User: What is the starting design, and how does it sit on its target? It is an antibody Fv against a DUF1971 domain-containing protein from Alphaproteobacteria.

Target: MPRWPEGLVAYRRSPEFTEDTIPGGLLKAHATKPGVWAKLHVLAGSLRFRDLQNGEELLLSEGVHPQIFPASLHEVEPCGPIRFFVEFYKPQ

Starting Fv: VH: DVQLQESGPGLVKPSQSLSLTCSVTGYSIAGRVAWSWIRQFPGNKLEWMGYITVTGRINFNPSLKSRFSITRDTSKNQFFLKLNSVTTEDTATYYCTRSSEYSGAIDFWGQGTSVTVSS VL: DIQLTQTTSSLSASLGDRVTISCRASQDAFDFLNWYQQKPDGTVKLLIYYADYLASGVPSRFTASGSGRDYSLAISNLEQEDIATYFCQQDFSRPTTFGGGTKLEIK

Modelled complex:
């Protein structure tokens, strides 16, 4: 069960995405760069998160979701209208 | 060792449909990756056409609108392109490809098959 | 759409040289930038992913850098087998797009 490490700092923020603007790389199986964590900030709607490494599927509602760990294979899918952005983290 | 091979007609008449097959060996197309079609026009310009994911979701280049479809047959380990209402502007080399399981980048390309659209 | 511009469409160099190929994105691509090698016979291979990570099996004389809108591929100690066209590709904004290519020749 992975834990969100202490001491990570945010260093980059994506634009806000909708169901029409989600990057193609997020809609298909992928992982972040080595050493990069990310949080999904769901501002409205719901985002399906598939953890392909563990075979789990979560429905992410409004809030901040620290679900993205380095080298962890995943994909996302909107469940209807969505507004979200991604915030990238690295160790200090 | 993963291999992708395109097959289909090399010549198609305007207004007809182009159908291509990608045969995959060394990896199951039901695996946890995306399968794509990419074409290269005369003059080297590459255009991504679309992909199908492990769950069967399809994403495609809006420039192709409703002309493009991509399907798969897991029992034959093949996936397919159909492009309707072709014109001479669809003359290109067509590649089938696989996205990397870990990076999403395109880690395997087919050999490419040349398609000419001409009367 | 993010357009990718490879300003140099063709370059010529000698064996053993170091060359650099540039790719500029019309918008920040957020490091979702990959590099491919297309040999003269049409064979295509992934070289670099996520702006600067070397793909499996690619010689270490290939390196890459960049962030934001500006990315580059460098090839050191050029060998005959490096004769190819090199393409950048972004997978941040849909649709994914490619640069126009840079053809490398050995004189």
């Amino acid at each position: 069960m992975p834990r969100w490490p202490e001491g990570l700092v945010a260093y980059r923020r994506s634009p806000e995405f909708t169901e029409d603007t989600i990057p193609g790389g997020l809609l298909k199986a992928h992982a972040t760069k080595p050493g990069v964590w990310a949080k999904l900030h769901v501002l409205a709607g719901s985002l399906r998160f598939r953890d392909l490494q563990n075979g789990e599927e979560l429905l992410l509602s409004e809030g901040v979701h620290p679900q993205i760990f380095p080298a962890s294979l995943h994909e996302v899918e909107p469940c209807g209208p969505i507004r979200f952005f991604v915030e990238f983290y690295k160790p200090q | 060792d993963v291999q992708l091979q395109e097959s289909g007609p090399g010549l198609v008449k305007p207004s007809q449909s182009l159908s291509l097959t990608c045969s995959v060996t060394g990896y199951s197309i039901a695996g946890r990756v995306a399968w794509s079609w990419i074409r290269q026009f005369p003059g080297n310009k590459l255009e991504w056409m679309g992909y199908i994911t492990v769950t069967g979701r399809i994403n495609f280049n809006p420039s192709l609108k409703s002309r493009f479809s991509i399907t798969r047959d897991t029992s034959k380990n093949q996936f397919f392109l159909k492009l309707n209402s072709v014109t001479t502007e669809d003359t290109a080399t067509y590649y089938c490809t696989r996205s990397s399981e870990y990076s999403g980048a395109i880690d395997f390309w087919g050999q490419g098959t040349s398609v000419t659209v001409s009367s | 759409d993010i357009q990718l511009t490879q300003t140099t469409s063709s370059l010529s160099a000698s064996l053993g040289d170091r060359v650099t190929i540039s790719c500029r994105a019309s918008q920040d691509a957020f490091d979702f930038l990959n590099w491919y090698q297309q040999k003269p016979d049409g064979t295509v291979k992934l070289l670099i992913y996520y702006a600067d990570y070397l793909a499996s099996g690619v010689p270490s004389r290939f390196t890459a850098s960049g962030s934001g809108r500006d990315y580059s591929l460098a090839i050191s100690n050029l060998e005959q087998e490096d004769i190819a066209t090199y393409f950048c590709q972004q997978d941040f904004s849909r649709p994914t797009t490619f640069g126009g290519g840079t053809k490398l020749e050995i004189k």

Advisor: All the structures and outcomes here are computed, and none is measured. Numbering runs sequentially along each chain, and residues without a VH or VL label belong to the target.

The Fv covers a site made mostly of loops. VL Phe30 lies against Arg12, Ser14 and Pro15, and VL Phe92 against Pro15, Phe17 and Pro23. VL Arg94 hydrogen-bonds to the backbone of Glu19, Asp20 and Ile22. VL Tyr50 and VL Tyr53 flank Lys33, while VH Tyr102 pairs backbones with Ala31.

Salt bridges join VL Asp28 to Arg12, VL Asp31 to Arg12 and Lys33, VL Asp91 to Lys28, and VH Arg57 to Glu77. VH Ala34 and VH Ser99 also meet Lys28, and VH Arg32 rests on Leu52.

User: Take the best design so far as the parent each time. What does VL p.Arg94Phe do?

Advisor: The predicted effect is neutral, so the parent stays. In CDR-L3, the arginine makes its backbone hydrogen bonds and lies along Ile22, Pro23, Gly24 and Leu27. Phenylalanine holds no steady contact. Elsewhere, VL Tyr50 picks up His30 and VH Arg32 leaves Leu52. The contacts do not explain why losing so much costs so little.

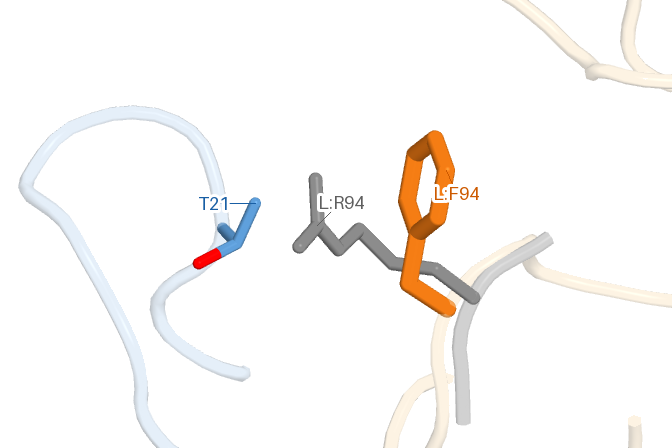
VL p.Arg94Phe near Thr21, with the parent laid onto the mutant's pose, the old side chain in gray, the new one in orange and the target residue in blue. These views use one predicted model apiece and draw its polar contacts as dashes; a bond that most other predictions lack is treated as absent in the text.

User: What about VH p.Tyr102Ser?

Advisor: This mutant is predicted to bind more tightly and becomes the parent. The CDR-H3 residue hydrogen-bonds to Ala31 backbone to backbone, which serine does just as tyrosine does. VH Arg32 also gains a contact with Leu73. The ring seems dispensable, and removing its bulk may let the neighboring loops settle better.

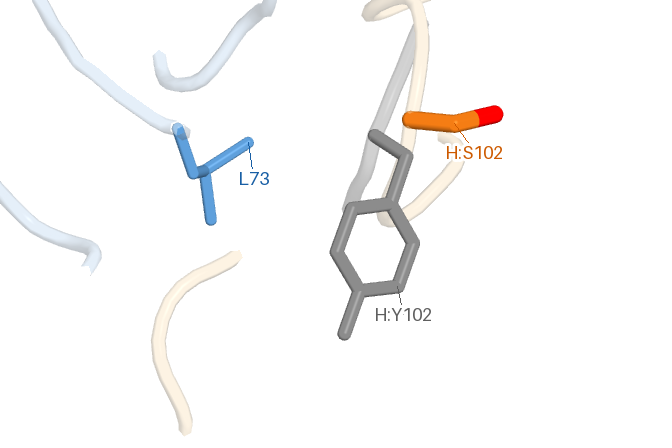
VH p.Tyr102Ser, shown with the target's Leu73.

User: And VL p.Asp31Ser?

Advisor: The predicted effect is negative, and the replacement is dropped. In CDR-L1, the aspartate bridges two positive side chains, Arg12 and Lys33. Serine is uncharged and only grazes Lys33. Other contacts shift too: VL Phe30 reaches Phe88, for instance, while VH Tyr51 loses a hydrogen bond to the Gly24 backbone. The missing salt bridges are the likeliest cause.

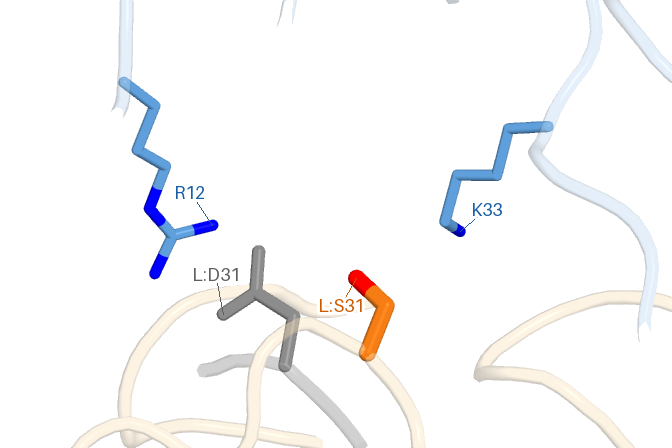
VL p.Asp31Ser beside the target's Arg12 and Lys33.

User: How does the neighboring VL p.Phe32Leu fare?

Advisor: It is predicted to bind more tightly, so the new parent carries it along with VH Ser102. The phenylalanine rests on Leu26, whereas leucine just brushes Pro23. Less contact does not itself explain a gain, though a smaller hydrophobic side chain may fit more easily beside the target's short helix.

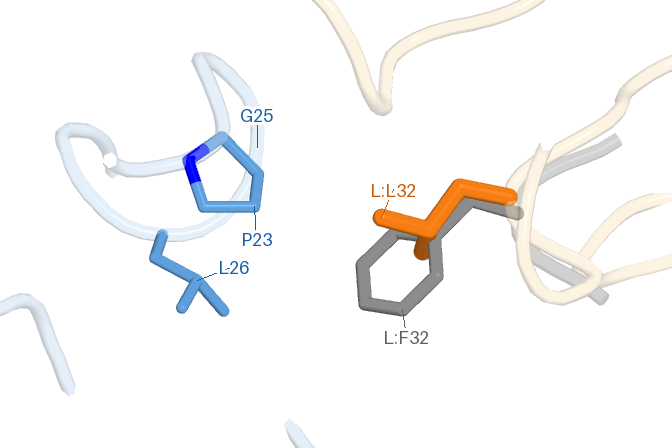
VL p.Phe32Leu with Pro23, Gly25 and Leu26 of the target.

User: What happens with VL p.Arg94Gln?

Advisor: The predicted effect is strongly negative, and arginine stays. Glutamine keeps the hydrogen bond to the Ile22 backbone and the contact with Gly24, but loses Glu19, Asp20, Pro23 and Leu27. Hydrogen bonds from VH Tyr51 to Gly24 and from VL Asp91 to Gly25 go too.

Arginine's long side chain can donate to several backbone carbonyls at once, which glutamine may be too short to match. That cannot be the whole story, since phenylalanine loses even more contacts without a predicted penalty, albeit in an earlier parent.

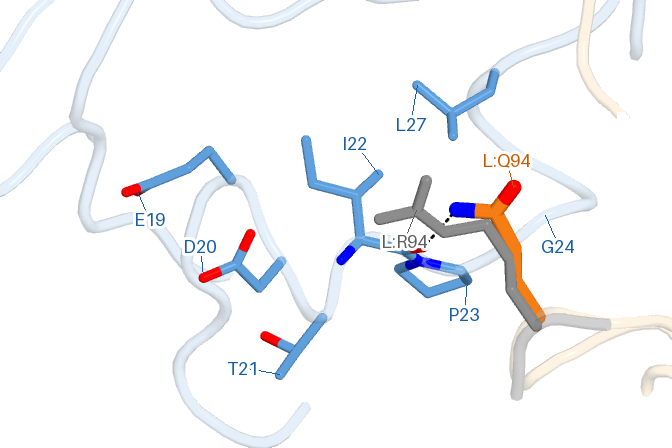
VL p.Arg94Gln along the target stretch from Glu19 to Gly24, with Leu27.

User: What does VL p.Tyr50Gln give?

Advisor: A mutant predicted to bind much more weakly, which is set aside. The CDR-L2 tyrosine hydrogen-bonds to the Ala31 backbone and lies against Lys33. Glutamine preserves the bond but not the packing. VH Tyr51 also loses Gly24 and Lys28, and new contacts, including a backbone bond from VH Gly104 to Ala29, do not compensate. The ring probably matters as a flat surface for the lysine's hydrocarbon stem.

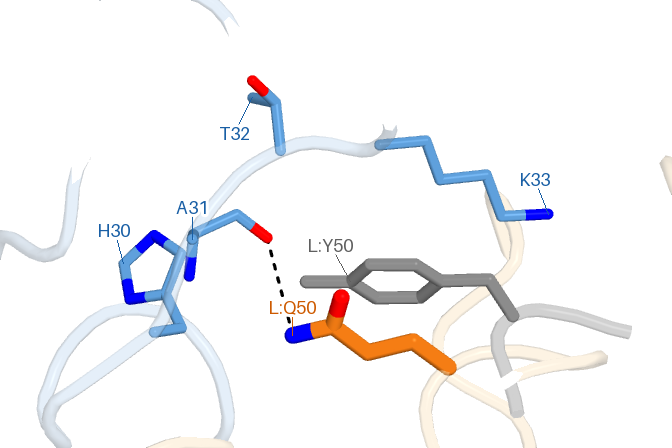
VL p.Tyr50Gln against the target's His30, Ala31, Thr32 and Lys33.

User: How does VL p.Leu32Ile compare?

Advisor: Predicted binding is about unchanged, and leucine is kept. Its faint touch on Pro23 disappears, leaving isoleucine with no steady contact. As the two isomers fare alike, the earlier gain plausibly comes from shedding the phenylalanine's bulk.

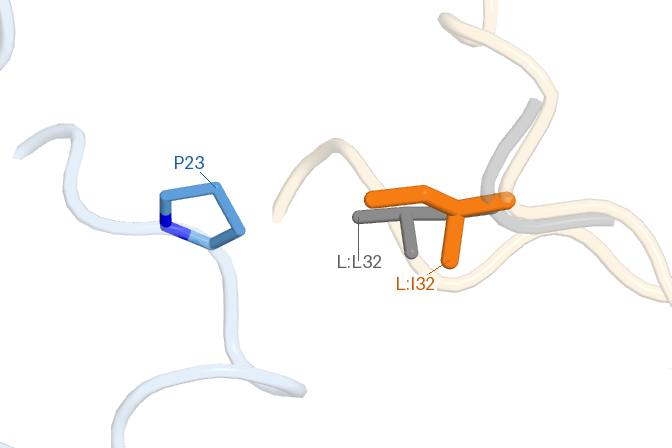
VL p.Leu32Ile near the target's Pro23.

User: And VH p.Arg32Ile?

Advisor: The predicted effect is neutral, leaving the parent as it is. In CDR-H1, the arginine rests on Leu73 and forms no salt bridge. Isoleucine touches both Leu52 and Leu73. A hydrophobic side chain suits two leucines chemically, but the added contact brings no clear advantage here.

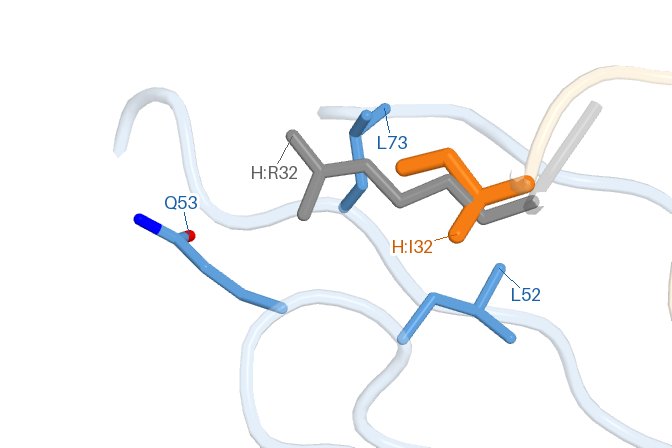
VH p.Arg32Ile with Leu52, Gln53 and Leu73 of the target.

User: What about VL p.Tyr50Glu, with Lys33 nearby?

Advisor: It is predicted to bind far more weakly, so tyrosine remains. Glutamate gives up both the Ala31 hydrogen bond and the packing on Lys33, and merely skims His30 and Lys33. The lysine forms a salt bridge with VL Asp52 instead, and several VH contacts are lost. Together with glutamine, this suggests that neither a polar group nor an opposite charge stands in for the ring.

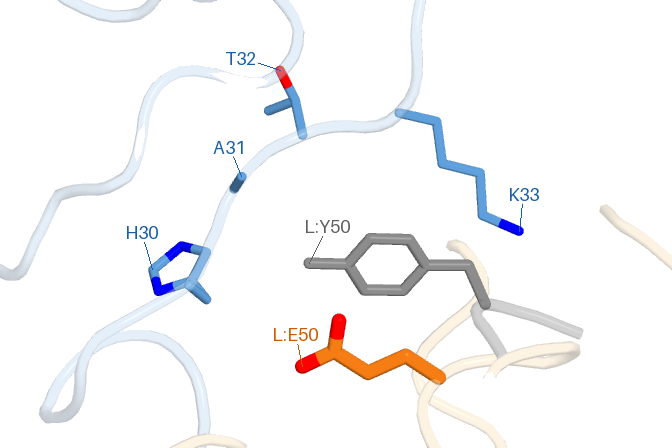
VL p.Tyr50Glu facing the target loop from His30 to Lys33.

User: How does VH p.Thr53Asp turn out?

Advisor: The predicted effect is large and negative, and it is not carried forward. This CDR-H2 threonine lightly touches Leu27, Lys28 and Glu75, while aspartate holds no steady contact. VH Tyr51 loses Gly24 and Lys28, and VH Arg32 leaves Leu73 and comes near the like-charged Arg50. A carboxylate may be poorly tolerated so close to Glu75, even with Lys28 at hand.

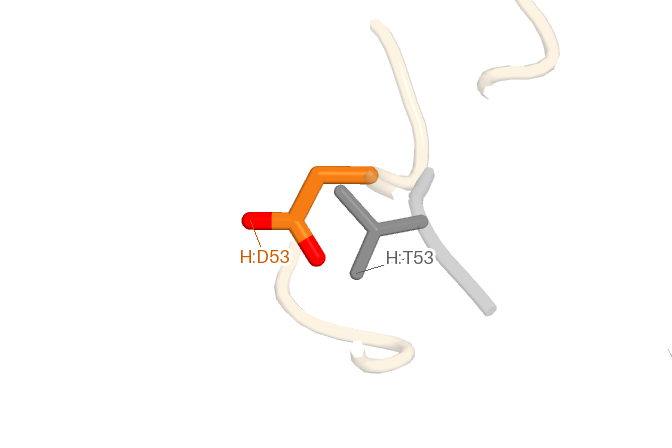
VH p.Thr53Asp, with the parent laid onto the mutant's pose and no target residue drawn.

User: What does VH p.Tyr51Val do?

Advisor: This mutant is predicted to bind much more weakly, and the parent stands. Also in CDR-H2, the tyrosine hydrogen-bonds to the Gly24 backbone and lies against Lys28. Valine, short and without a hydroxyl, does neither. The bonds from VH Ser102 to Ala31 and from VL Asp91 to Gly25 also vanish, so the tyrosine may help seat both chains.

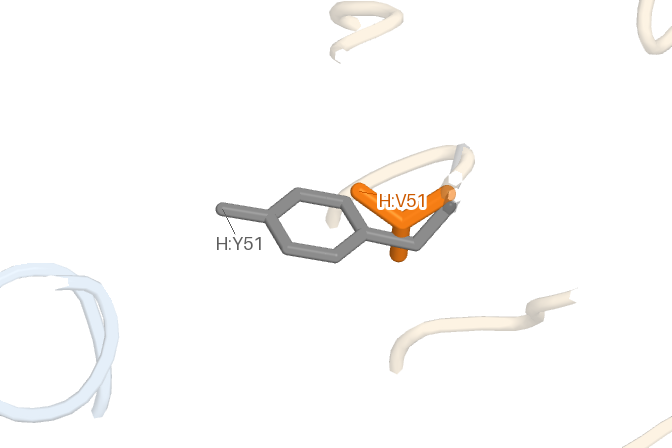
VH p.Tyr51Val, with the parent overlaid on the mutant's pose and no target residue drawn.

User: And VL p.Asp31Pro?

Advisor: Its predicted effect is negative, so aspartate is retained. Proline leans on Arg12 but cannot form either salt bridge. It also constrains the backbone, but serine's similar result points to the loss they share, the negative charge between Arg12 and Lys33.

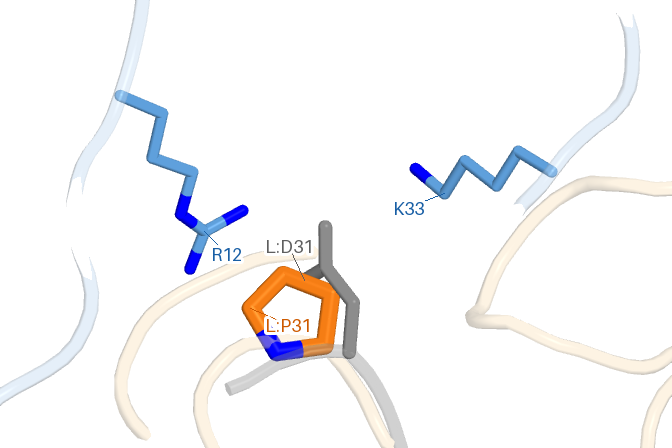
VL p.Asp31Pro with the target's Arg12 and Lys33.

User: What comes of VL p.Phe92Trp?

Advisor: It is predicted to bind more weakly and is left behind. The CDR-L3 phenylalanine sits against Pro15, Phe17 and Pro23. Tryptophan keeps the latter two, trades Pro15 for Ser14 and adds a backbone bond to Gly24. Salt bridges appear at VL Asp28 and VL Asp52, but VH Ser102 and VL Asp91 lose their hydrogen bonds to Ala31 and Gly25. The larger ring may fit this hydrophobic patch only by nudging the rest of the interface.

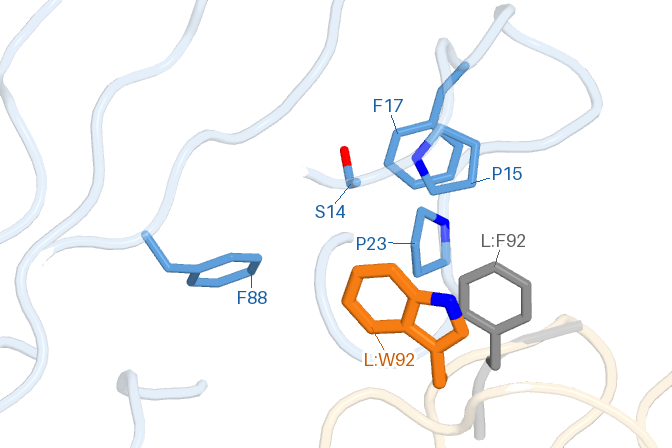
VL p.Phe92Trp among Ser14, Pro15, Phe17, Pro23 and Phe88 of the target.

User: How about VH p.Arg32Val?

Advisor: The predicted effect is positive, and this mutant becomes the parent. Where arginine touches Leu73, valine nestles against both Leu52 and Leu73. Isoleucine reaches the same pair and loses the same charge without a gain, so those changes alone do not explain it. Valine's smaller size may give the better fit.

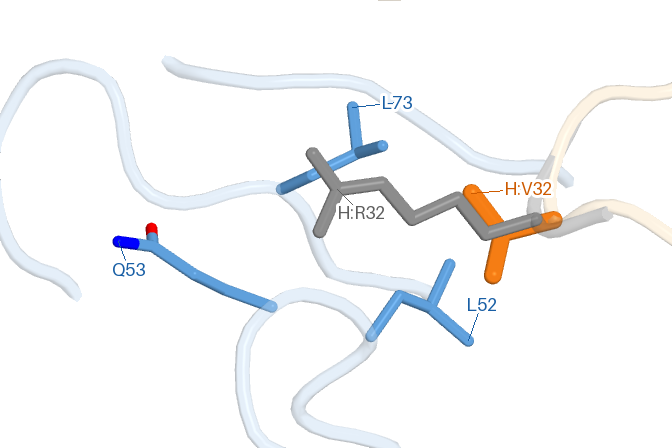
VH p.Arg32Val beside the target's Leu52, Gln53 and Leu73.

User: What does VL p.Arg94Gln do in this parent?

Advisor: It is again predicted to bind more weakly, though by less than before, and arginine stays. Glutamine once more keeps only Ile22 and Gly24, losing the backbone bonds to Glu19 and Asp20 and the packing on Pro23 and Leu27. Arginine thus comes out ahead of glutamine in both backgrounds, while the neutral phenylalanine result remains unexplained.

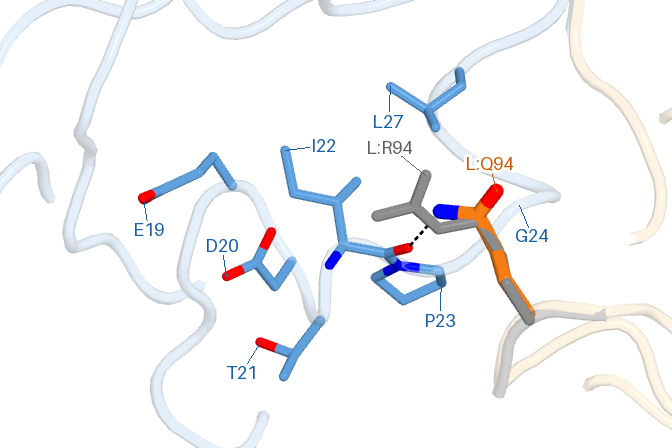
VL p.Arg94Gln with target residues Glu19 to Gly24 and Leu27.

User: Which design is best overall, and what does this target want from a binder?

Advisor: The best combines VH p.Arg32Val/p.Tyr102Ser with VL p.Phe32Leu. It is predicted to bind far more tightly than the starting Fv, with a confidently modelled interface.

Final Fv: VH: DVQLQESGPGLVKPSQSLSLTCSVTGYSIAGVVAWSWIRQFPGNKLEWMGYITVTGRINFNPSLKSRFSITRDTSKNQFFLKLNSVTTEDTATYYCTRSSESSGAIDFWGQGTSVTVSS VL: DIQLTQTTSSLSASLGDRVTISCRASQDAFDLLNWYQQKPDGTVKLLIYYADYLASGVPSRFTASGSGRDYSLAISNLEQEDIATYFCQQDFSRPTTFGGGTKLEIK

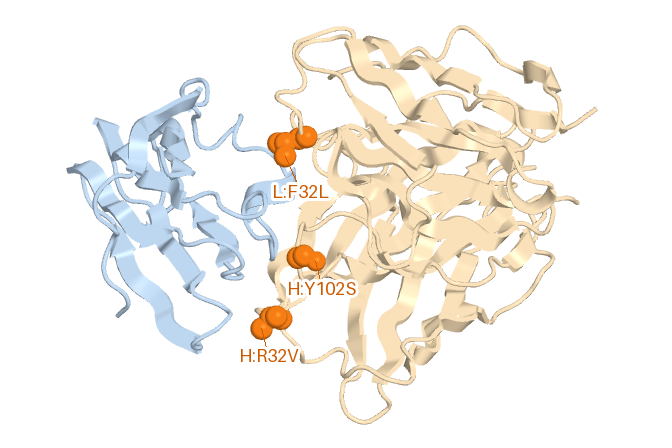
The whole final complex, with the target in pale blue, the binder in pale orange and the side chains that differ from the start as orange spheres.

The predictions favor tyrosines at VH 51 and VL 50, each resting on a lysine, Lys28 or Lys33, and hydrogen-bonding to nearby backbone. They favor aspartate at VL 31 between Arg12 and Lys33, and phenylalanine at VL 92 on Pro15, Phe17 and Pro23. Arginine at VL 94 is preferred to glutamine, though the case for needing it is less firm. The final model also pairs VL Asp91 with Lys28 and VH Arg57 with Glu75 and Glu77, but no replacement tests these.

Around that core, the predictions favor smaller side chains: valine at VH 32 against Leu52 and Leu73, serine at VH 102 where the backbone makes the bond, and leucine or isoleucine at VL 32. They argue against removing either lysine-packing ring, neutralizing VL 31, enlarging VL 92 to tryptophan, or placing an acid at VL 50 or VH 53 just because a lysine is near.